Mutating a minibinder against the bacterial UPF0235 protein KA112_00265

The binder covers a patch of β-strands and adjoining loops on the bacterial UPF0235 protein KA112_00265, a surface where charged side chains lie among small polar and nonpolar ones. The binder is a helical protein of 86 residues that faces this patch with its first two helices and the loop after the second. All structures and outcomes here are computed predictions, and none has been tested in the laboratory.

The target sequence, which may be a single domain of the protein, is: MMLLIVHLTPKASANKIEGWTLNAEGQKVLRVRVTAVPENGKANEALIKLLSKTFHLAKSKIVLIRGETSRIKHFKVDADLTKIIQTTLKE

The starting binder sequence is: MSESEEIEELMEEIYIEFGQIMERLYKRYKLRKNEGLMEFARRFYRKLEAYYESETGEELAKEVLELWKEFKKLVKEEEEKEEEKQ

A model of the two together, with the target as the first chain:
């Protein structure tokens, strides 16, 4: 189980994973854009779908634990994100 | 074109730049012992999170900008001290 922190930009021009940044605790934060409207349910669904597709993880392995109504979201992910981070950055 | 869109763009730029600064502080100054600077960084980030956790508002954005200016000043001062020690 790993913690994934996401900064979500809704109602963007494309669905895209933009890359990684850091927060004040030195934790990695994934910047993500979705075209879905900013209403909490729709953007959250689009985000989970994009993460599932990008990381090849079942949606059940991606659990939102904080930030349902915030652009900054915390997920518990049942996977090793280290390998996924390396793959994402190479693209 | 709107002021709201300009504020959103500015907050996004700040968010990205903040992450770049934190990367430098953690990578180059691993186990950084300037507790005041790190505490200020956490305080700033918490305000930025508040901006993103609620409806965006000019008052919260203004508070973020004020703290951002002070944070960048503190970081600049710290980095200059480290460069002169070399």
């Amino acid at each position: 189980m790993m913690l994934l922190i996401v900064h979500l930009t809704p109602k963007a021009s494309a669905n895209k994973i933009e890359g990684w940044t850091l927060n004040a605790e030195g934790q990695k934060v994934l910047r993500v854009r979705v075209t879905a409207v900013p209403e909490n349910g729709k953007a959250n669904e689009a985000l989970i779908k994009l993460l599932s597709k990008t990381f090849h993880l079942a949606k059940s392995k991606i659990v939102l634990i904080r930030g349902e109504t915030s652009r900054i979201k915390h997920f518990k992910v049942d996977a090793d994100l280290t390998k996924i981070i390396q793959t994402t950055l190479k693209e | 074109m709107s002021e709201s869109e300009e504020i959103e763009e500015l907050m996004e730029e700040i968010y990205i730049e903040f992450g770049q600064i934190m990367e430098r502080l953690y990578k180059r100054y691993k186990l950084r012992k300037n507790e005041g600077l790190m505490e200020f960084a956490r305080r700033f980030y918490r305000k930025l999170e508040a901006y993103y956790e609620s409806e965006t508002g000019e008052e919260l954005a203004k508070e973020v900008l004020e703290l951002w200016k002070e944070f960048k000043k503190l970081v600049k001062e710290e980095e200059e001290k480290e460069e002169e020690k070399q």

Each variant is made from the running best, initially the starting binder, and is compared with it. Mutations are always in the binder.

1. What does Tyr26→Glu, in the first helix, do? It is predicted to weaken binding. The tyrosine donates a hydrogen bond to the backbone of the target's Ala24 and lies against Glu25 and Gly26 beside it. With glutamate, the binder cannot be placed reliably, so there are no new contacts to examine. A likely reason is that a broad ring covering this turn of the target gives way to a smaller side chain, whose negative charge would also be unwelcome near Glu25. Tyr26 stays.

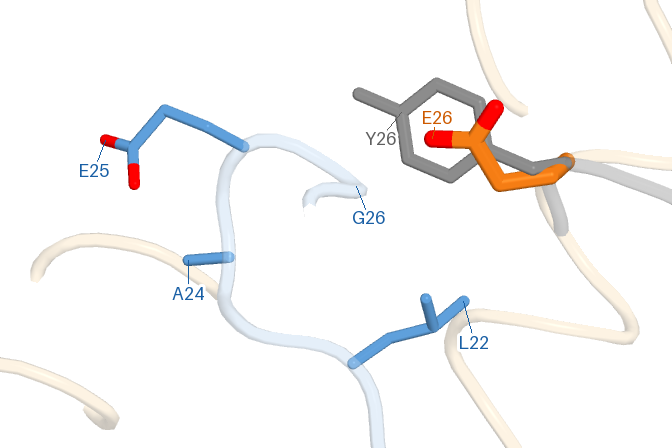
Tyr26→Glu beside the target's Leu22, Ala24, Glu25 and Gly26, with the old side chain in gray, the new one in orange and target residues in blue. These views use one predicted model apiece and draw its polar contacts as dashes; the discussion ignores those that don't recur across predictions.

2. How does Glu53→Asp, in the loop after the second helix, fare? This mutation is predicted to be helpful. Glutamate only rests against the target's Ser70, whereas aspartate, with the same charge on a chain one carbon shorter, forms a hydrogen bond with it. That bond may account for the gain in this setting, even though the binder's Arg42 loses some packing against the target's Glu25. The variant becomes the running best.

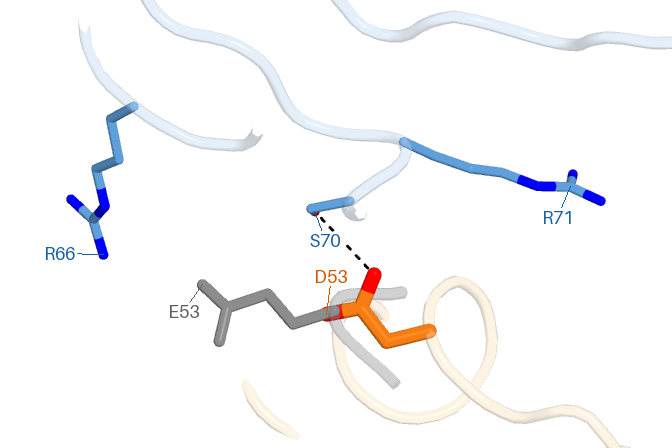
Glu53→Asp with the target's Arg66, Ser70 and Arg71.

3. What follows from Arg42→Leu, in the second helix? The variant is predicted to bind more weakly. Arginine touches the target's Ala24 and forms a salt bridge with Glu25; leucine keeps the nonpolar contact but has no charge to offer. Nearby, the binder's Met22 loses contact with the target's Leu22, and Tyr26 loses a hydrogen bond to the backbone of the target's Glu25. The charge pair may therefore help to seat this whole region, and Arg42 is retained.

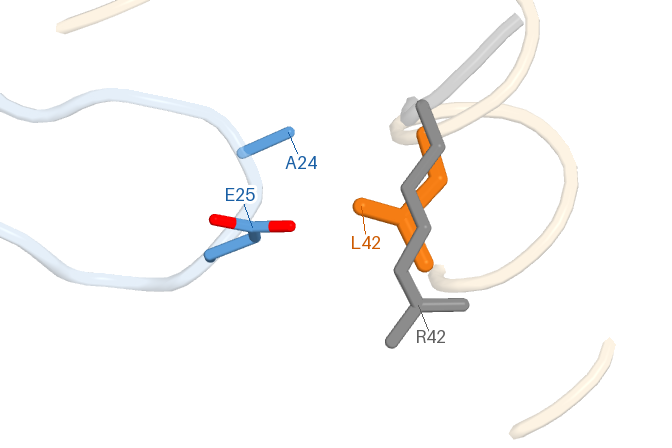
Arg42→Leu with the target's Ala24 and Glu25.

4. What happens when Ile16→Thr and Phe18→Leu are made together in the first helix? The pair is predicted to be very damaging. Ile16 lies against the target's Arg31, whose long aliphatic stem can serve as a nonpolar surface, and Phe18 covers Asn23 and Ala24. The variant has no dependable binding position. Both replacements are smaller, and threonine is more polar, so lost packing is a plausible cause, but the blame cannot be divided between them. Neither is kept.

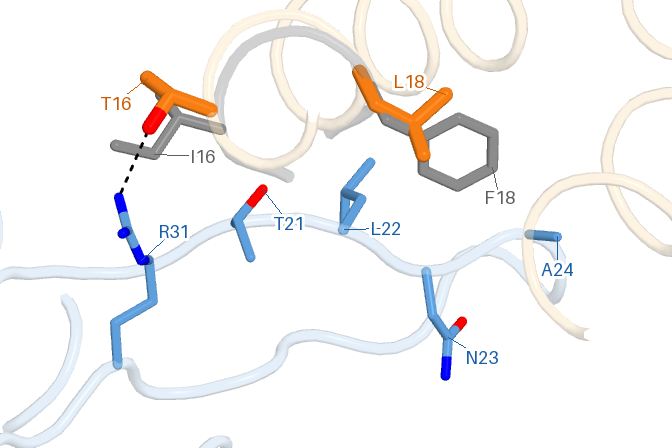
Ile16→Thr and Phe18→Leu with the target's Thr21, Leu22, Asn23, Ala24 and Arg31.

5. What is the effect of Glu12→Gln, in the first helix? It is predicted to be harmful. In the running best, Glu12 forms a salt bridge with the target's Arg33, while glutamine merely grazes Thr9. The two side chains are almost the same size and shape, which suggests that the negative charge is what counts here. The glutamate remains.

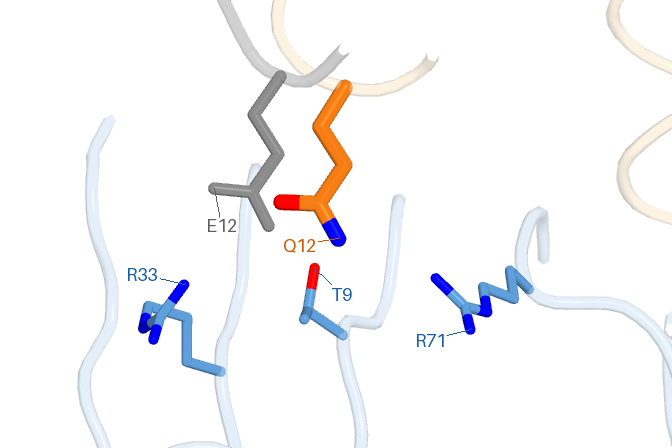
Glu12→Gln with the target's Thr9, Arg33 and Arg71.

6. How do Tyr26→Phe in the first helix and Tyr52→Ala in the second work out? Together they are predicted to weaken binding. Phenylalanine still lies against the target's Glu25 and Gly26, but without a hydroxyl it gives up the hydrogen bonds to the backbone of Ala24 and Glu25. At position 52, tyrosine touches the target's His7 and Arg71, while alanine reaches only Arg71. Either loss could explain the result, and both tyrosines stay.

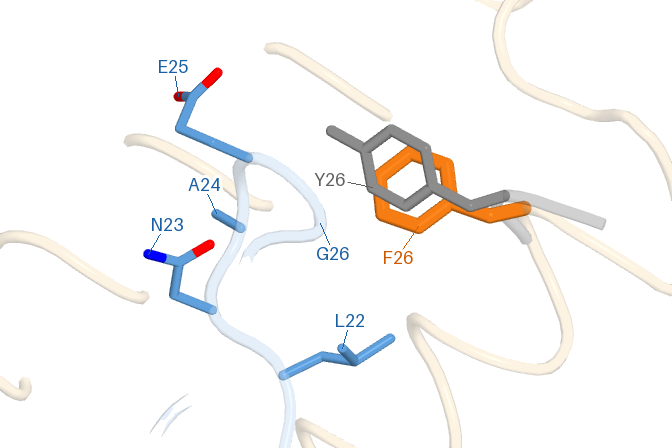
Tyr26→Phe with the target's Leu22, Asn23, Ala24, Glu25 and Gly26.

7. What comes of Glu23→Ala in the first helix with Leu48→Ile in the second? The combination is predicted to be advantageous. Glu23 leans on the target's Leu22, which alanine hardly reaches, and position 48 has no lasting contact with the target in either form. The gains appear elsewhere: the binder's Arg42 again lies against the target's Glu25, and Tyr52 adds contact with Ile72 and a backbone-to-backbone hydrogen bond with Arg71. Removing a charge beside a nonpolar residue could help, as could a shift in how the helices fit together, but neither mutation is tested alone. Both pass into the new running best.

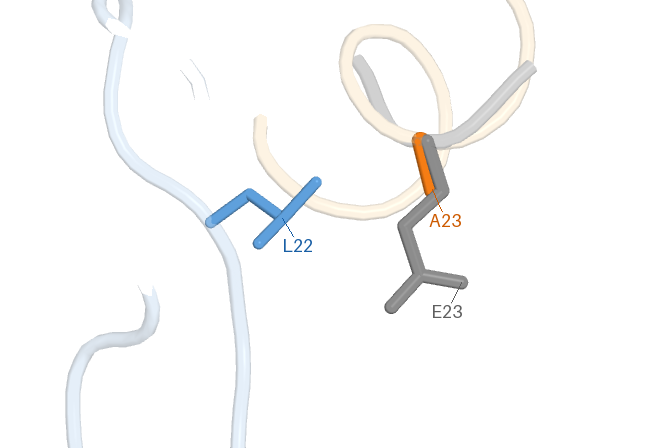
Glu23→Ala with the target's Leu22.

8. What does Tyr15→Phe, in the first helix, change? It is predicted to strengthen binding. The tyrosine contacts the target's His7 and Thr21, and phenylalanine keeps these while also meeting Val29 and Arg31. The binder's Arg42 also regains its salt bridge with the target's Glu25. A hydroxyl is costly to bury without a hydrogen-bond partner, so the plain ring probably settles more easily against these strands. Phe15 is carried forward.

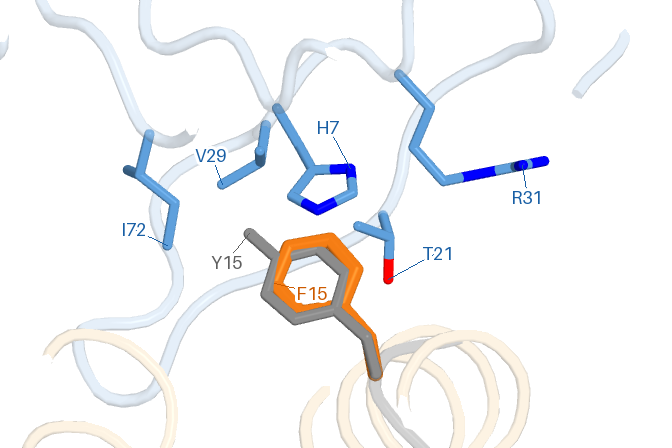
Tyr15→Phe with the target's His7, Thr21, Val29, Arg31 and Ile72.

9. What about Glu66→Ala, in the third helix? It is predicted to be harmless, with no real gain. Neither side chain makes a persistent contact with the target, so the charge removed here seems to play little part in the interface. The running best keeps Glu66.

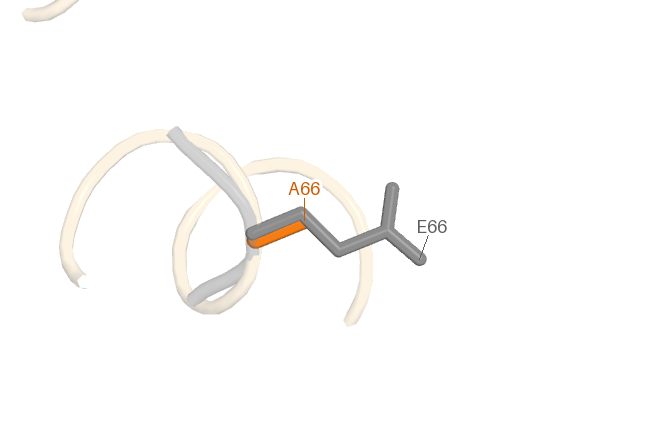
Glu66→Ala, with no target residue near enough to be drawn.

10. How does Ala61→Gly, also in the third helix, turn out? The mutation is predicted to be tolerated, leaving the design about level. This position has no regular contact with the target before or after. Glycine generally makes a helix less stable, but no such cost is evident in this comparison. Ala61 stays.

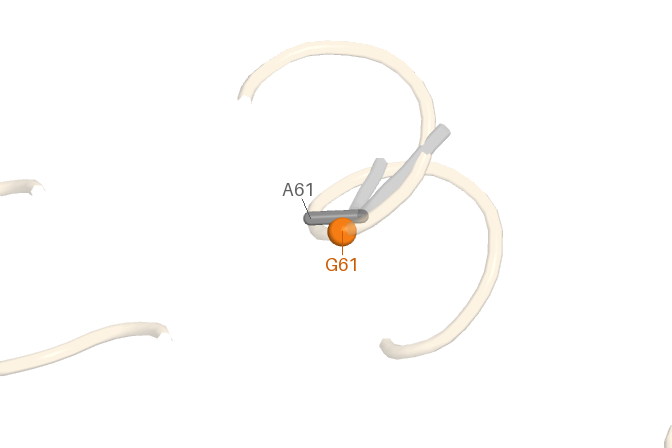
Ala61→Gly, with no target residue within drawing range.

11. What results from Ile16→Asp and Gly19→Thr, both in the first helix? They are predicted to weaken binding severely. Ile16 rests on the target's Arg31, and Gly19 just brushes Thr21 and Leu22; after the changes, no credible arrangement of the complex emerges. Aspartate could in principle pair with arginine, but it removes a nonpolar surface and favors helices poorly. Threonine, meanwhile, adds a branched side chain where there may be little room. Either could be responsible, and both are dropped.

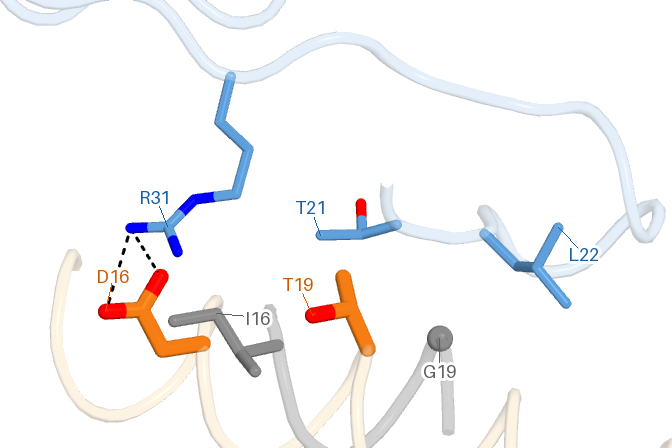
Ile16→Asp and Gly19→Thr with the target's Thr21, Leu22 and Arg31.

12. What happens with Glu12→Gln in the first helix and Asp53→Tyr in the loop? This pairing is predicted to be highly damaging. Glu12 sits near the like-charged Glu18 of the target but bridges to Arg33, and Asp53 hydrogen-bonds to Ser70. The variant's position on the target is too uncertain to read contacts from. Glu12→Gln alone costs less in an earlier design, so the bulky tyrosine may add to the harm, although the two backgrounds differ. The running best is unchanged.

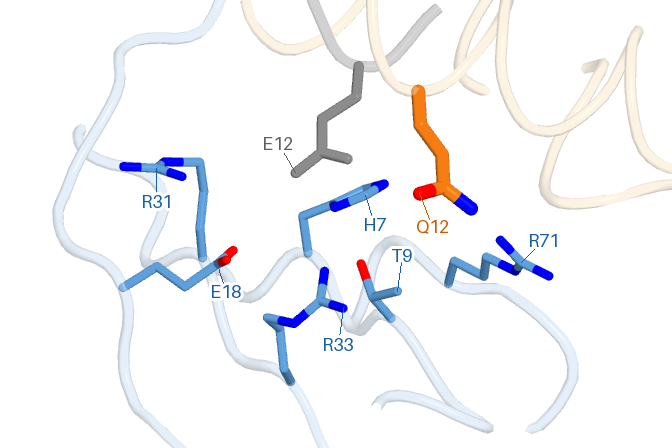
Glu12→Gln with the target's His7, Thr9, Glu18, Arg31, Arg33 and Arg71.

13. How do Glu12→Lys and Gln20→Leu, both in the first helix, fare? The variant is predicted to bind far more weakly. Lysine reverses the charge relationships at position 12: it forms a salt bridge with the target's Glu18 and puts a positive charge close to Arg33, the glutamate's former partner. Position 20 only skims the target's Thr21, as either glutamine or leucine. Together with the Glu12→Gln result, this suggests that pairing with Arg33 is worth more than pairing with Glu18, though the leucine may contribute to the loss. Neither mutation is adopted.

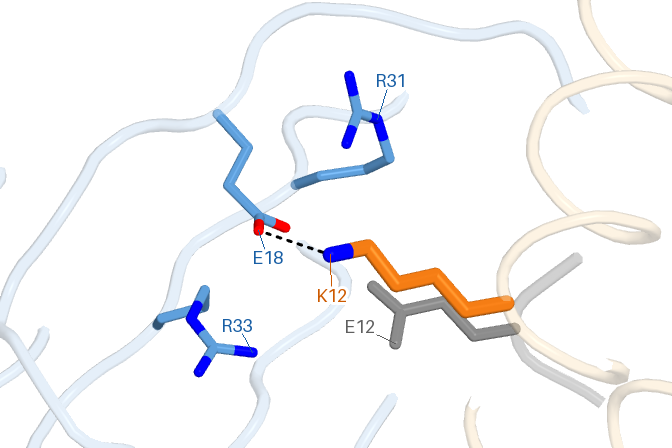
Glu12→Lys with the target's Glu18, Arg31 and Arg33.

14. What do Asp53→Glu in the loop and Glu59→His in the third helix bring? They are predicted to be helpful. Aspartate hydrogen-bonds to the target's Ser70, while the longer glutamate lies against Ser70 and hydrogen-bonds to Thr69. Position 59 makes no sustained contact with the target either way. This restores the starting residue at 53, but now with a hydrogen bond that it originally lacked, so a bond to this target loop may matter more than which acid supplies it. An indirect effect of His59 is also possible. Both mutations join the running best.

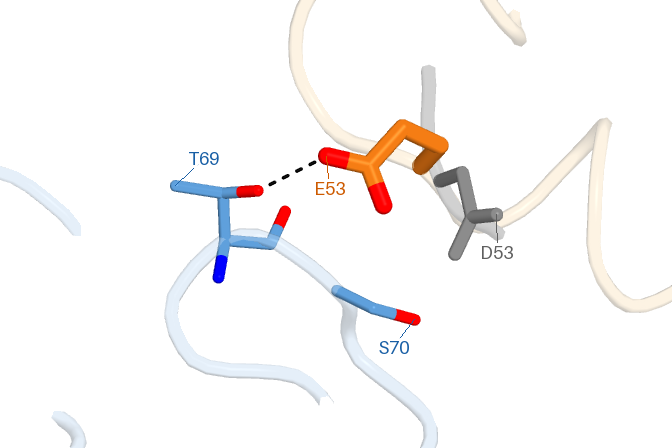
Asp53→Glu with the target's Thr69 and Ser70.

15. What is the result of Glu12→Pro in the first helix with Met38→Glu in the second? The pair is predicted to be very harmful. Glu12 supplies the salt bridge to the target's Arg33, while Met38 has no consistent target contact, and the variant cannot be positioned with confidence. Proline removes the charge and lacks the backbone NH that a helix needs. Glutamate at 38 might also disturb the binder's own packing, but the effects cannot be separated. Both are discarded.

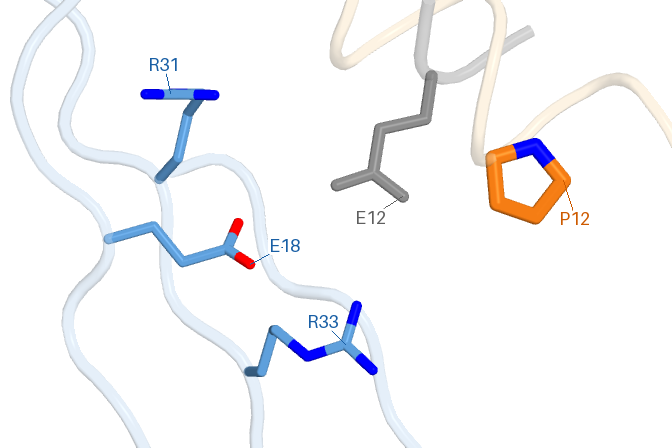
Glu12→Pro with the target's Glu18, Arg31 and Arg33.

16. How does Glu12→Gln in the first helix combine with Tyr45→Thr in the second? Binding is predicted to weaken sharply. Before the changes, Glu12 pairs with the target's Arg33 and the ring of Tyr45 covers Asn23 and Ala24; afterwards there is no trustworthy model of the complex. Threonine is probably too short to stand in for the ring, which would compound the lost charge, though it is never tried alone. The running best stands.

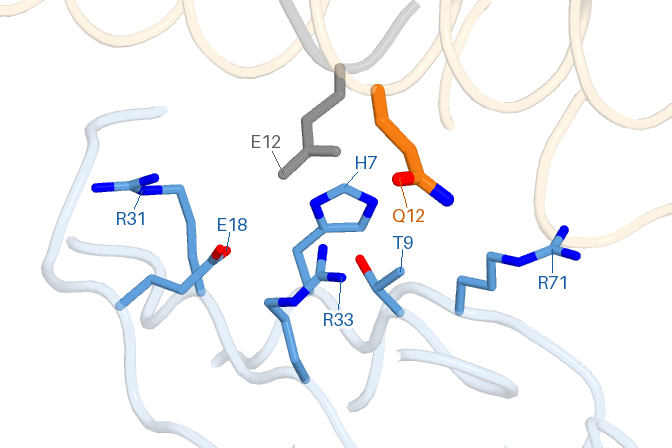
Glu12→Gln shown with the target's His7, Thr9, Glu18, Arg31, Arg33 and Arg71.

17. What does Lys27→Ala, in the first helix, do? It is predicted to be tolerated, with essentially the same result as the running best. Neither lysine nor alanine stays in touch with the target. The binder's Glu49 picks up a contact with the target's Ile72, but this brings no evident benefit, and Lys27 is kept.

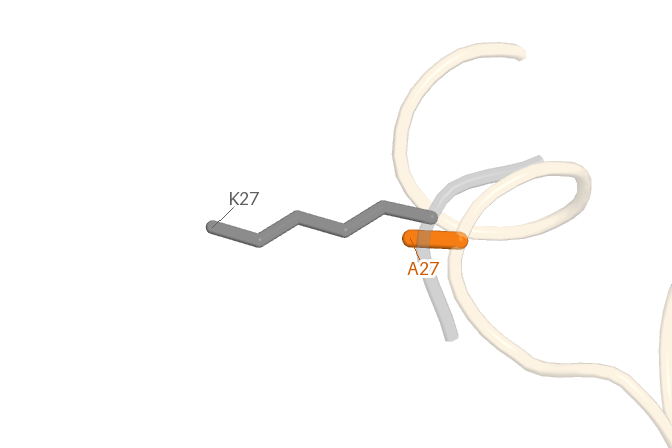
Lys27→Ala, with no target residue close enough to show.

18. What comes of Met22→Pro in the first helix with Arg42→Leu in the second? This variant is predicted to be severely damaging. Met22 and Arg42 both lie against the target's Ala24, and Arg42 also contacts Glu25 and forms a salt bridge with it. No convincing placement is found once they are replaced. Arg42→Leu alone is a milder setback in an earlier design, so proline probably adds to the loss by distorting the helix that faces this loop. Neither mutation is kept.

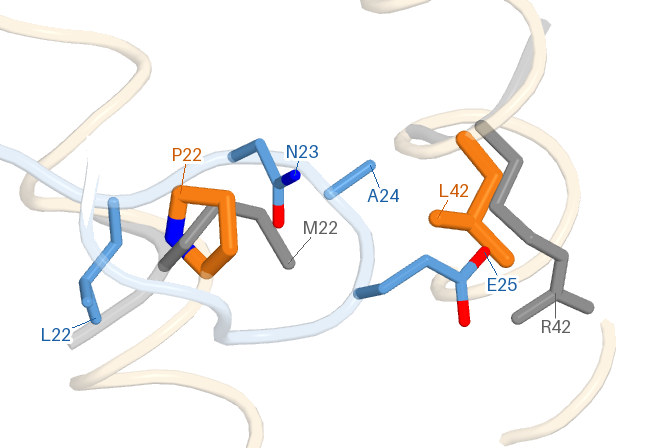
Met22→Pro and Arg42→Leu, laid onto the earlier design's pose, with the target's Leu22, Asn23, Ala24 and Glu25.

The best design overall is variant 14. It differs from the start by Tyr15→Phe, Glu23→Ala, Leu48→Ile and Glu59→His, with position 53 back at glutamate. It is predicted to be far better than the starting binder, and its interface is modelled with confidence.

Its sequence is: MSESEEIEELMEEIFIEFGQIMARLYKRYKLRKNEGLMEFARRFYRKIEAYYESETGEHLAKEVLELWKEFKKLVKEEEEKEEEKQ

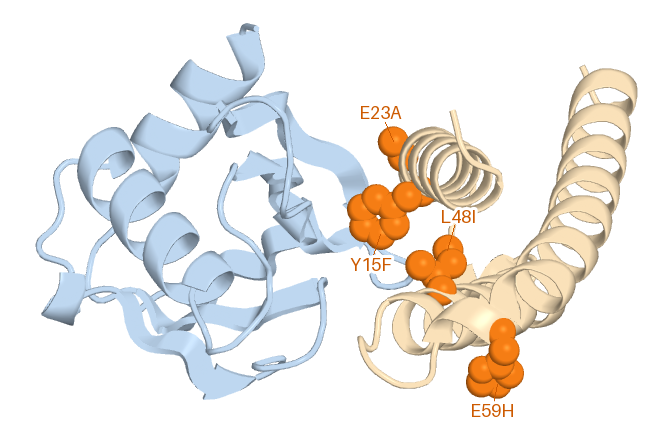
The whole final complex, with the target in pale blue, the binder in pale orange and side chains that differ from the start as orange spheres.

What, then, does this target want from a binder? On its strands, the predictions favor phenylalanine over tyrosine at binder position 15, against the target's His7, Thr21 and Val29. They also favor glutamate at 12, paired with Arg33 despite the nearby Glu18. Ile16 adds nonpolar contact with Arg31, although it is only changed alongside other residues.

Around the target's Asn23, Ala24 and Glu25, the predictions favor a cover of large side chains. The clearest cases are arginine at 42, which pairs with Glu25, and tyrosine at 26, which hydrogen-bonds to the backbone. Phe18, Met22 and Tyr45 complete the cover, with support only from double mutations.

At the target's loop from Thr69 to Arg71, the favored designs have an acidic residue at 53 that makes a hydrogen bond. Beside it, Tyr52 contacts the target's His7, Arg71 and Ile72 and hydrogen-bonds to His7 and the Arg71 backbone. The final model also has salt bridges from the binder's Glu8 and Glu49 to the target's Arg71 and Arg66, and hydrogen bonds from Ser54 to Thr69, none of them probed by mutation.

The predictions argue against removing or reversing the charge at 12, removing it at 42, or placing an acid at 26. Variants that shrink the large contact residues, add bulk at 19 or 53, or put proline in the first helix also do poorly, though each carries a second mutation. The changes tried at 27, 61 and 66, which have no steady hold on the target, make little predicted difference.